User: The surface this antibody Fv covers is a set of strands and the loops around them, on a subtilisin inhibitor domain-containing protein from Nocardiopsis.

The target sequence is MRKRSLASALAAFALAGGLVPASAAPATAGAPDNIPKRPTAVLHFFRGDGQAALMGKASVARDYVGRLTCGPAGGDHPDAKEACKAIREASGRLEDIPPRKGTCTLEYRPVPMEVFGVWEGEAVHHARTFGNPCLVGVEAAGVFNF

The starting Fv is VH: QVQLVQSGAEVKKPGSSVKVSCKASGYTISDDAIHWVRQAPGQGLEWIGYIILMLNIIEYNQKFKDKATITADESTNTAYMELSSLRSEDTAVYYCARLDYGFDYWGQGTLVTVSS VL: DIQMTQSPSTLSASVGDRVTITCSASSSVKYIHWYQQKPGKAPKLLIYTTSKLESGVPARFSGSGSGTEFTLTISSLQPDDFATYYCHQGFRTPQTFGQGTKVEVK

In silico complex, binder last:
Amino acid sequence: MRKRSLASALAAFALAGGLVPASAAPATAGAPDNIPKRPTAVLHFFRGDGQAALMGKASVARDYVGRLTCGPAGGDHPDAKEACKAIREASGRLEDIPPRKGTCTLEYRPVPMEVFGVWEGEAVHHARTFGNPCLVGVEAAGVFNF
Amino acid sequence: QVQLVQSGAEVKKPGSSVKVSCKASGYTISDDAIHWVRQAPGQGLEWIGYIILMLNIIEYNQKFKDKATITADESTNTAYMELSSLRSEDTAVYYCARLDYGFDYWGQGTLVTVSS
Amino acid sequence: DIQMTQSPSTLSASVGDRVTITCSASSSVKYIHWYQQKPGKAPKLLIYTTSKLESGVPARFSGSGSGTEFTLTISSLQPDDFATYYCHQGFRTPQTFGQGTKVEVK
């Protein structure tokens, strides 16, 4: 989970022999006819199979959880503004977001999650397994809690 | 304003294919998940799958994995769904929809009729 | 797969009636969405994340529930409310809808 290379995330985006930094072109001519200004960050969240993870098996199923946008804050996240603030305070590094206050049980019901997207021109790919659903709301300041 | 405009109705023979388009305006589709949903005559709604173009991620309902092919073109801001090997049970209205919490914007629907 | 079961399938009501539609999930989901559909038209989002009204939806619509049991309520039915209603979960792939509830004139 830790130390996944940006090359893996970039490989998911491009097979055409160009090494285009994600930061190079958010303002490109892909925005026709009075389209509102694009967010500076777009992050898509996925949830893996907690049952498979509990049994020590590789998960092949992946549920789409939702989208978070920042600059402006929006998307599917119920607390988009606070989520964006937490990510910004961690300089766009989702692994560095501290937990917020909250009390959860010690029950182990793993919730594997992945995030793909762009934060201020930089590709983001982060995978993380929370110990139970309550911890999704506490760890990483609830950024993963759609 | 956000709008999804689909291609017109199609009448097809069994065994042929059809490609339905969904052109977006008022936002850039590559940032979103664009979903496809069908409704057979007199029936409920069935989810087919989605594309997130910026990530090149495409996911299908297992039921439609060998039937539908979802693509998108950023330069024209248009999503597509192709249905192959058409059969009479593929007769339905096919919708594209944007996911933003729920499906907040829908195309007007494209009726595909498959008849001998 | 999570199956969504609506009750009733058909409901006859008069203008001014309080209408309640239930949606049961075969396993727990975090939230659901509700749609209204009129003949020949695309579905229209009414309520998202169980209880939040989509912009432009009248306050007579409300949603509630958690876990496996969810409810859509119309506090005082209006002529514009005769339609088919669907619940929807996007928590697990494949995303699924209830079979629909037709609200028709008594």
């Amino acid at each position: 989970m830790r130390k996944r290379s940006l090359a893996s995330a970039l490989a998911a985006f491009a097979l055409a022999g160009g090494l285009v930094p994600a930061s190079a072109a958010p303002a490109t001519a892909g925005a026709p006819d009075n389209i509102p200004k694009r967010p500076t960050a777009v992050l898509h969240f996925f949830r893996g199979d907690g049952q498979a993870a509990l049994m020590g098996k590789a998960s092949v199923a992946r549920d789409y959880v939702g989208r978070l946008t920042c600059g402006p804050a929006g998307g599917d996240h119920p607390d988009a503004k606070e989520a964006c603030k937490a990510i910004r305070e961690a300089s766009g590094r989702l692994e560095d977001i501290p937990p917020r206050k909250g009390t959860c049980t010690l029950e182990y019901r793993p919730v594997p999650m992945e995030v793909f997207g762009v934060w201020e021109g930089e590709a983001v790919h982060h995978a993380r397994t929370f110990g139970n659903p309550c911890l999704v709301g506490v760890e990483a300041a609830g950024v993963f809690n759609f | 304003q956000v709008q999804l405009v689909q291609s017109g109705a199609e009448v097809k023979k069994p065994g042929s294919s059809v490609k339905v388009s969904c052109k977006a305006s008022g936002y850039t589709i590559s940032d979103d998940a664009i979903h496809w949903v069908r409704q057979a005559p007199g029936q409920g709604l069935e989810w087919i799958g989605y594309i997130i173009l910026m990530l090149n991620i495409i996911e299908y309902n297992q039921k439609f994995k060998d039937k539908a092919t979802i693509t998108a073109d950023e330069s024209t801001n248009t999503a597509y769904m192709e249905l192959s090997s058409l059969r009479s049970e593929d007769t339905a209205v096919y919708y594209c929809a944007r996911l933003d919490y729920g499906f907040d914007y829908w195309g007007q629907g494209t009726l595909v009729t498959v008849s001998s | 797969d999570i199956q969504m079961t609506q009750s009733p399938s058909t409901l006859s009501a008069s203008v001014g009636d309080r209408v309640t539609i239930t949606c049961s999930a075969s396993s727990s989901v975090k939230y659901i969405h509700w749609y209204q559909q009129k003949p020949g038209k695309a579905p229209k989002l009414l309520i998202y994340t169980t209880s939040k009204l989509e912009s432009g939806v009248p306050a007579r619509f409300s949603g509630s529930g958690s876990g496996t049991e969810f409810t859509l309520t119309i506090s005082s039915l209006q002529p514009d409310d005769f339609a088919t209603y669907y619940c929807h979960q996007g928590f697990r792939t494949p995303q699924t809808f209830g079979q629909g509830t037709k609200v028709e004139v008594k």

How should I read the comparisons?

Model: The structures are computed, and so are the binding outcomes drawn from their interfaces; nothing is measured. Each variant is compared with the parent sequence, meaning the best design so far. H: and L: mark the antibody's heavy and light chains, and target residues have no prefix. Numbering runs sequentially along each chain.

User: What does H:G26S do?

Model: Predicted binding is about the same, so the parent sequence stays. This CDR-H1 glycine only grazes I35 and P36 in a target loop. Serine still brushes P36, and the pose shifts. With so little contact, a small polar side chain seems to have little to gain or disturb.

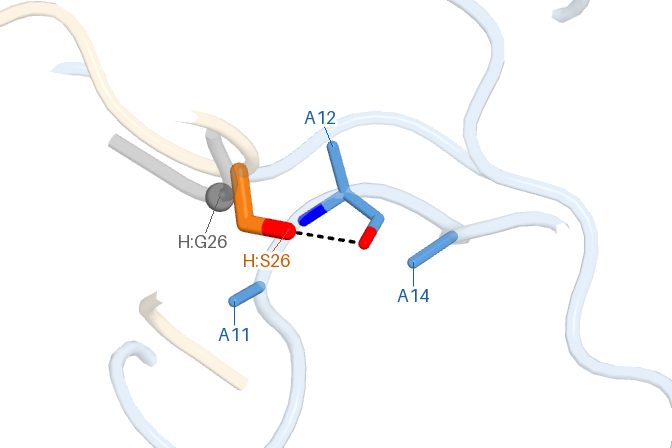
H:G26S near target A11, A12 and A14, with the old residue in gray overlaid on the new pose, the new side chain in orange and target residues in blue. These views use one predicted model apiece and draw its polar contacts as dashes; the description keeps to bonds found in a majority of the models.

User: And H:T28P, in the same loop?

Model: It leaves predicted binding essentially unchanged and is not kept. Threonine lightly touches I35 and R38, while proline skims only R38. Elsewhere, H:Y101 loses its hydrogen bond to the D76 backbone. The loop appears to tolerate a rigid ring here.

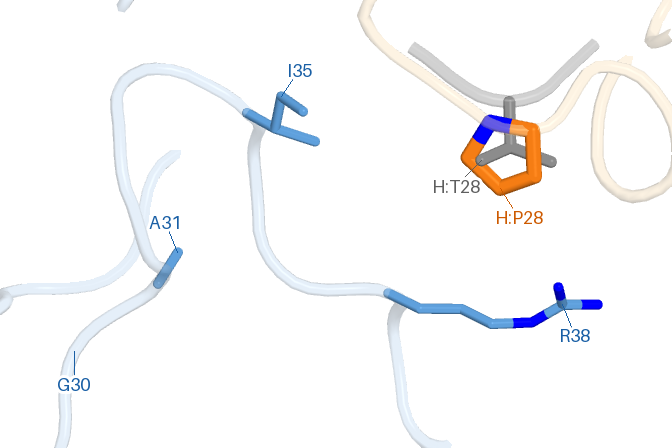
H:T28P with target G30, A31, I35 and R38.

User: What about L:F91S?

Model: Predicted binding is much weaker. In CDR-L3, the phenylalanine lies against R47 on a target strand and hydrogen-bonds to it through its own backbone. The serine variant has no reliable pose, so its contacts are unknown. Serine could in principle keep a backbone bond, which suggests that the missing ring matters.

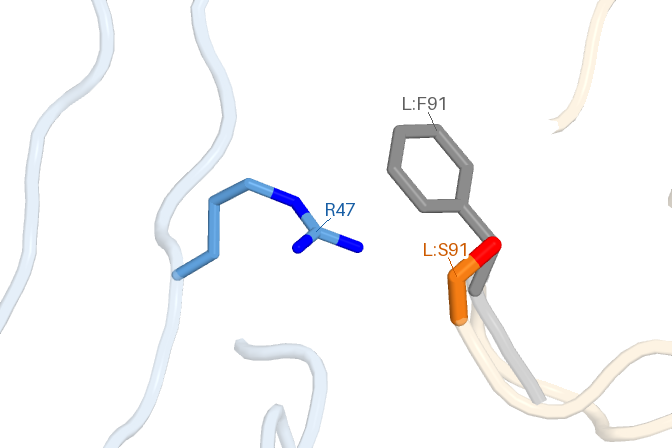
L:F91S beside target R47.

User: How does H:I57W fare?

Model: It makes predicted binding far weaker. The CDR-H2 isoleucine rests on F46, a nonpolar contact with a target strand. With tryptophan, the antibody cannot be placed with confidence. The large indole may not fit where the compact, branched side chain does.

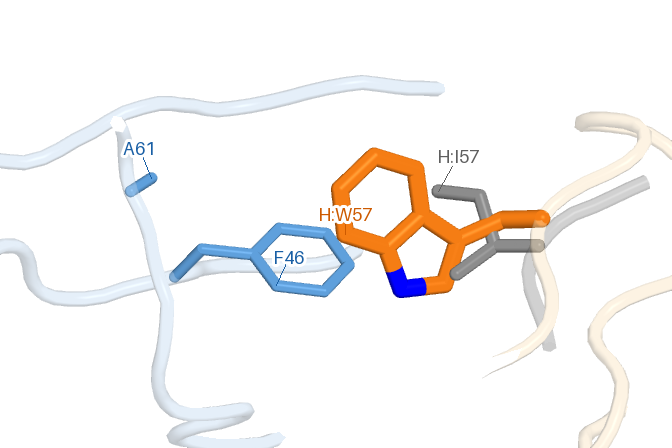
H:I57W with target F46 and A61.

User: What happens with H:T28Q?

Model: Binding is predicted to be weaker. Glutamine packs against R38, which threonine only grazes, but the pose moves. H:D32 gains packing on R67, while H:M54 loses its contact with G117 and V118. The longer side chain may win contact at the edge at the expense of nonpolar packing on the strands. The parent sequence keeps threonine.

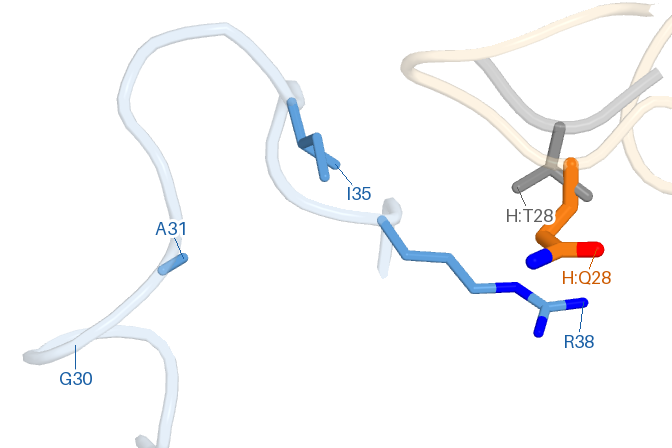
H:T28Q with target G30, A31, I35 and R38.

User: And H:I57F?

Model: Here predicted binding is much weaker. Isoleucine's contact with F46 gives way to an uncertain pose. Two phenyl rings can pack well together, but only with enough room and a suitable angle. Taken with tryptophan, this suggests that the position accommodates aromatic bulk poorly.

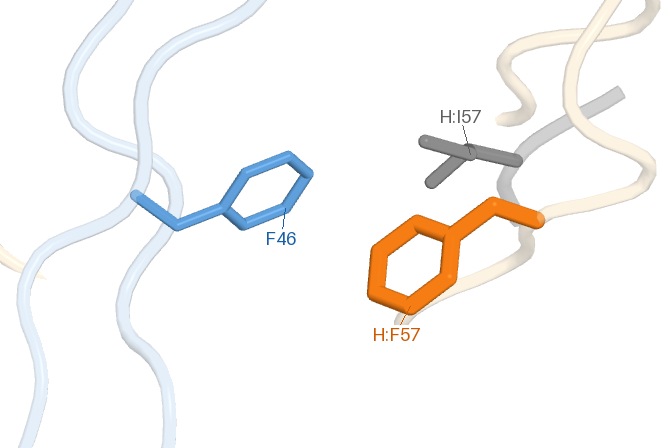
H:I57F beside target F46.

User: What is the outcome of L:F91L?

Model: Far weaker predicted binding. Leucine keeps the hydrophobic character, yet no dependable pose emerges to compare with phenylalanine's packing and backbone bond at R47. Since serine also fares badly, the position probably needs a broad, flat ring, a shape well suited to lying along an arginine.

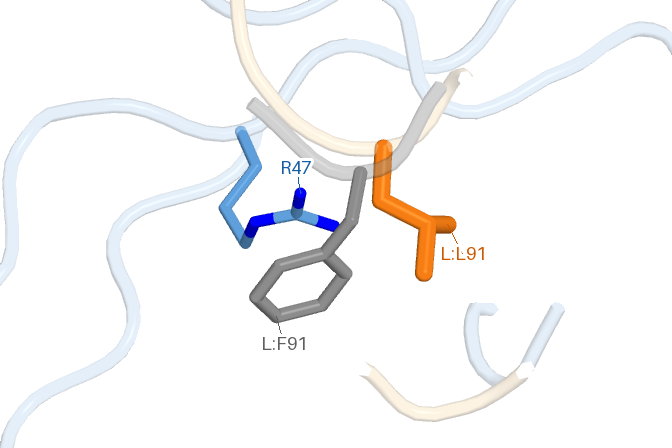
L:F91L beside target R47.

User: How about H:I52H?

Model: Predicted binding becomes much weaker. This CDR-H2 isoleucine packs against H44 and Y64, both on target strands. Histidine replaces it with a flat, polar ring, and the placement of the antibody becomes unreliable. Both the shape and the polarity may be mismatched to that spot.

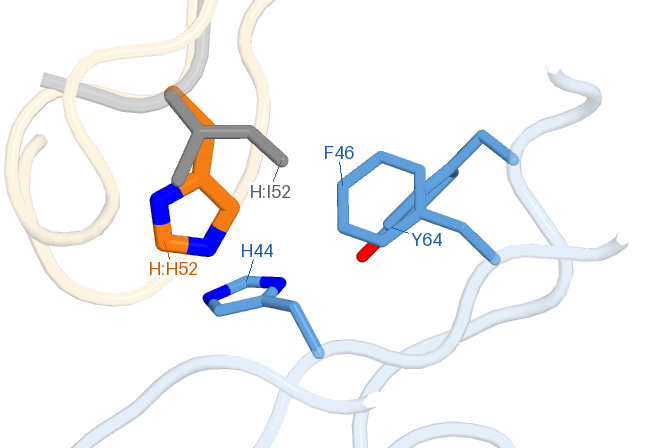
H:I52H with target H44, F46 and Y64.

User: And H:I52L?

Model: This variant is also predicted to bind far more weakly. Its pose is too uncertain to show whether the contacts with H44 and Y64 survive. Leucine has isoleucine's size and nonpolar character but branches one carbon farther out. Polarity alone therefore cannot explain both results here, and exact shape is the likelier requirement.

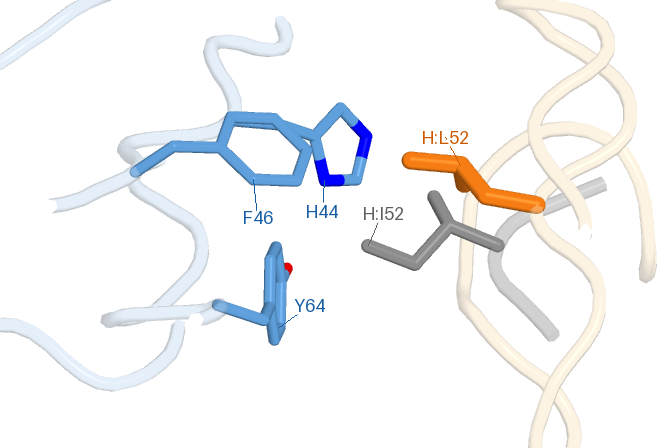
H:I52L with target H44, F46 and Y64.

User: What does H:L55F give?

Model: The prediction is much weaker binding. The CDR-H2 leucine nestles among F13, H44 and F116, and the phenylalanine variant yields no trustworthy pose. An aromatic patch might seem to invite another ring, but a larger, stiffer side chain could crowd a space that leucine already fills.

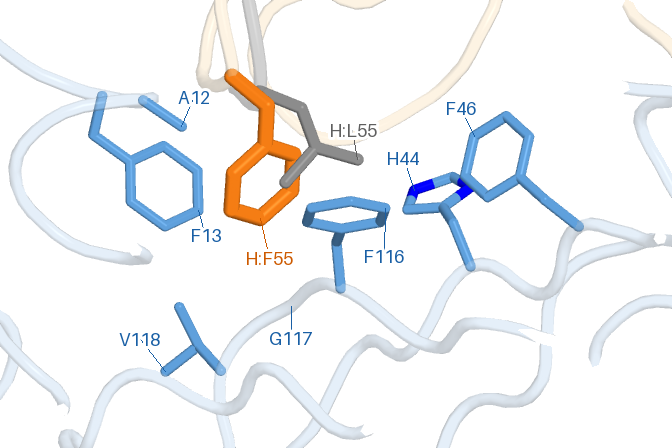
H:L55F among target F13, H44, F46, F116, G117 and V118.

User: What about L:T93A?

Model: Predicted binding is far weaker. The CDR-L3 threonine hydrogen-bonds to D63 through both its backbone and its side chain. Alanine removes the hydroxyl, a good partner for aspartate, and no convincing pose remains. That side-chain bond may help hold the light chain in place.

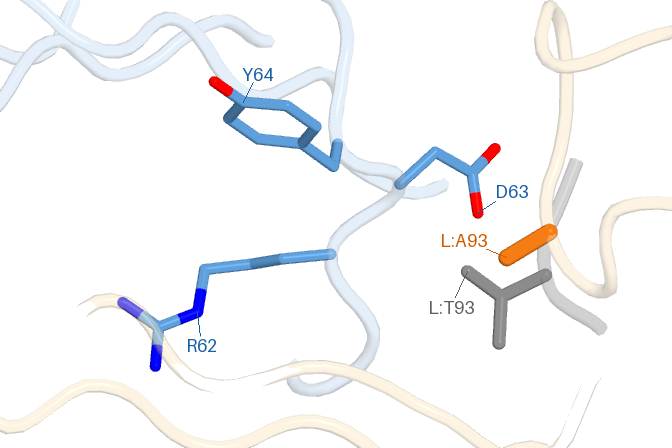
L:T93A with target R62, D63 and Y64.

User: And L:T93L?

Model: It likewise gives much weaker predicted binding. Leucine cannot supply threonine's side-chain hydrogen bond to D63, and the pose is again unresolved. Small and large nonpolar replacements both fare poorly, pointing to the hydroxyl as the likely need. The parent sequence is still the starting design.

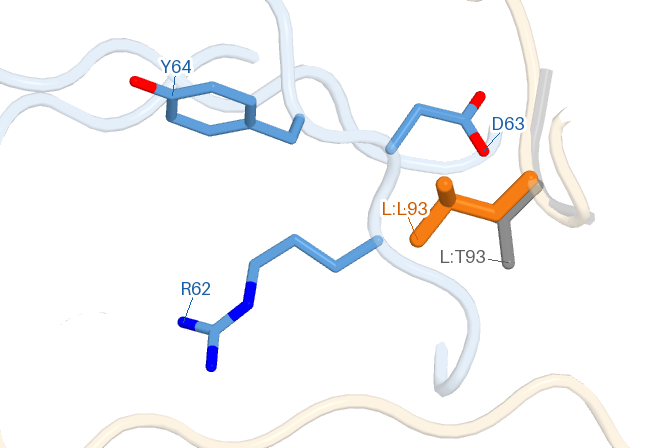
L:T93L with target R62, D63 and Y64.

User: How does H:Y101F turn out?

Model: Predicted binding is stronger, and this variant becomes the parent sequence. The CDR-H3 tyrosine packs against D76 and H77 in a target loop and hydrogen-bonds to their backbone. Phenylalanine gives up those side-chain bonds but keeps the packing and the bond from its own backbone to D76, and it also reaches P78. The ring may settle better against this loop without a hydroxyl to accommodate.

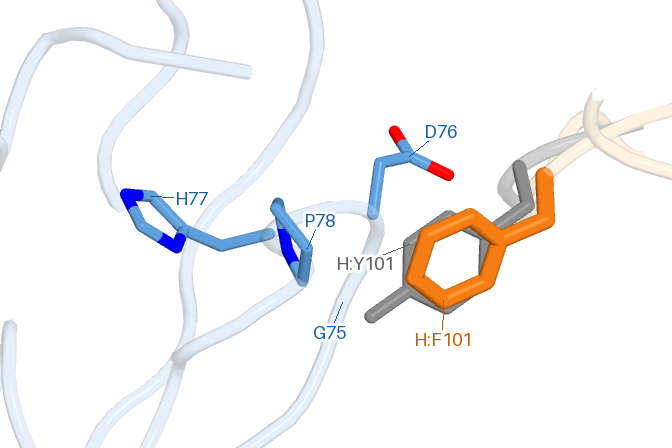
H:Y101F with target G75, D76, H77 and P78.

User: What does H:Y27F do on that background?

Model: It makes predicted binding stronger and joins H:Y101F in the parent sequence. The CDR-H1 tyrosine has no consistent contact with the target. Phenylalanine just brushes I35, and the pose shifts. So faint a contact does not explain the gain, though a change in how the loop sits could contribute.

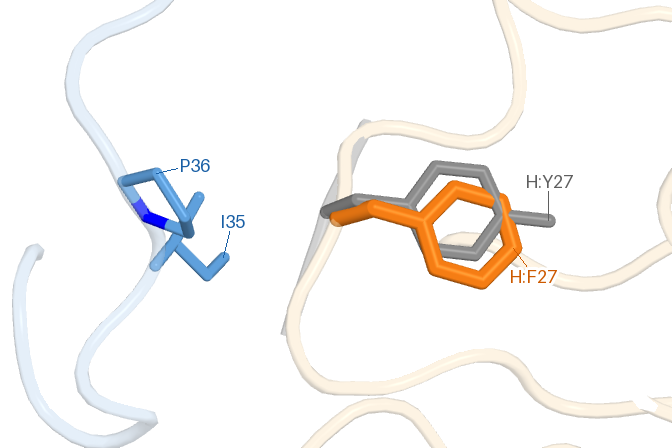
H:Y27F near target I35 and P36.

User: And H:L99Q?

Model: Stronger binding is predicted, so the mutation is carried forward. The CDR-H3 leucine packs on Y64. Glutamine keeps that contact and adds a hydrogen bond to D76 as the pose adjusts. It plausibly suits a spot between an aromatic ring and an acidic residue, since it can pack along one while offering its amide to the other.

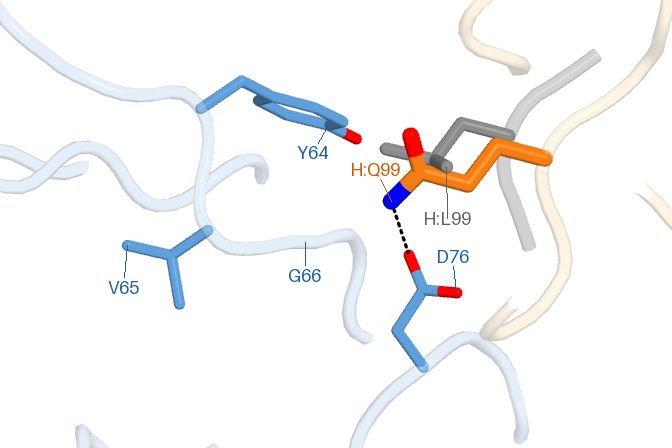
H:L99Q with target Y64, V65, G66 and D76.

User: Which design is best overall?

Model: The one carrying H:Y27F+H:L99Q+H:Y101F. It has a confidently modelled interface and is predicted to bind much more strongly than the start. In its pose, H:T28 also packs on R38, and framework residue H:E74 forms a salt bridge with that arginine.

Its sequence is VH: QVQLVQSGAEVKKPGSSVKVSCKASGFTISDDAIHWVRQAPGQGLEWIGYIILMLNIIEYNQKFKDKATITADESTNTAYMELSSLRSEDTAVYYCARQDFGFDYWGQGTLVTVSS VL: DIQMTQSPSTLSASVGDRVTITCSASSSVKYIHWYQQKPGKAPKLLIYTTSKLESGVPARFSGSGSGTEFTLTISSLQPDDFATYYCHQGFRTPQTFGQGTKVEVK

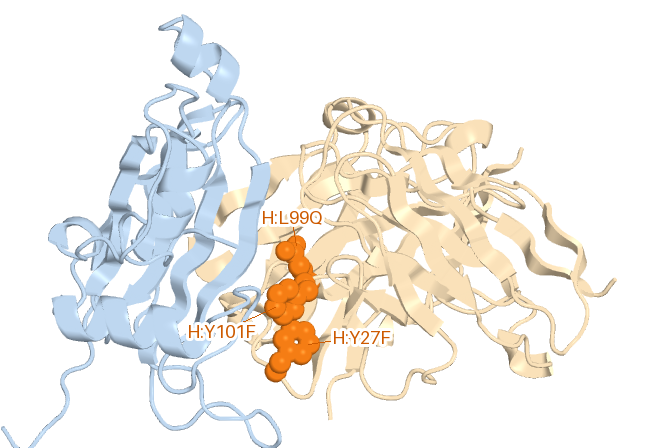
The whole final complex, with the target in pale blue, the antibody in pale orange and the side chains of H:Y27F+H:L99Q+H:Y101F as orange spheres.

User: So what does this target want from a binder?

Model: The predictions favor closely fitted aliphatic side chains on the strands: H:I52 against H44 and Y64, H:L55 among F13, H44, F46 and F116, and H:I57 on F46. In the light chain, they favor the ring of L:F91 on R47 and the hydroxyl of L:T93 at D63. The loop from D76 to P78 suits phenylalanine at heavy position 101, with glutamine at 99 linking Y64 and D76. Phenylalanine is also preferred at heavy position 27, for less clear reasons.

Salt bridges from H:D31 to R38, H:D32 to R67 and L:R92 to D63 persist in the final model, as does the packing of H:M54, though no variant tests those positions.

The changes to avoid are rings at heavy positions 52, 55 and 57, even the subtle switch to leucine at 52, glutamine at heavy position 28, and removal of the L:F91 ring or the L:T93 hydroxyl.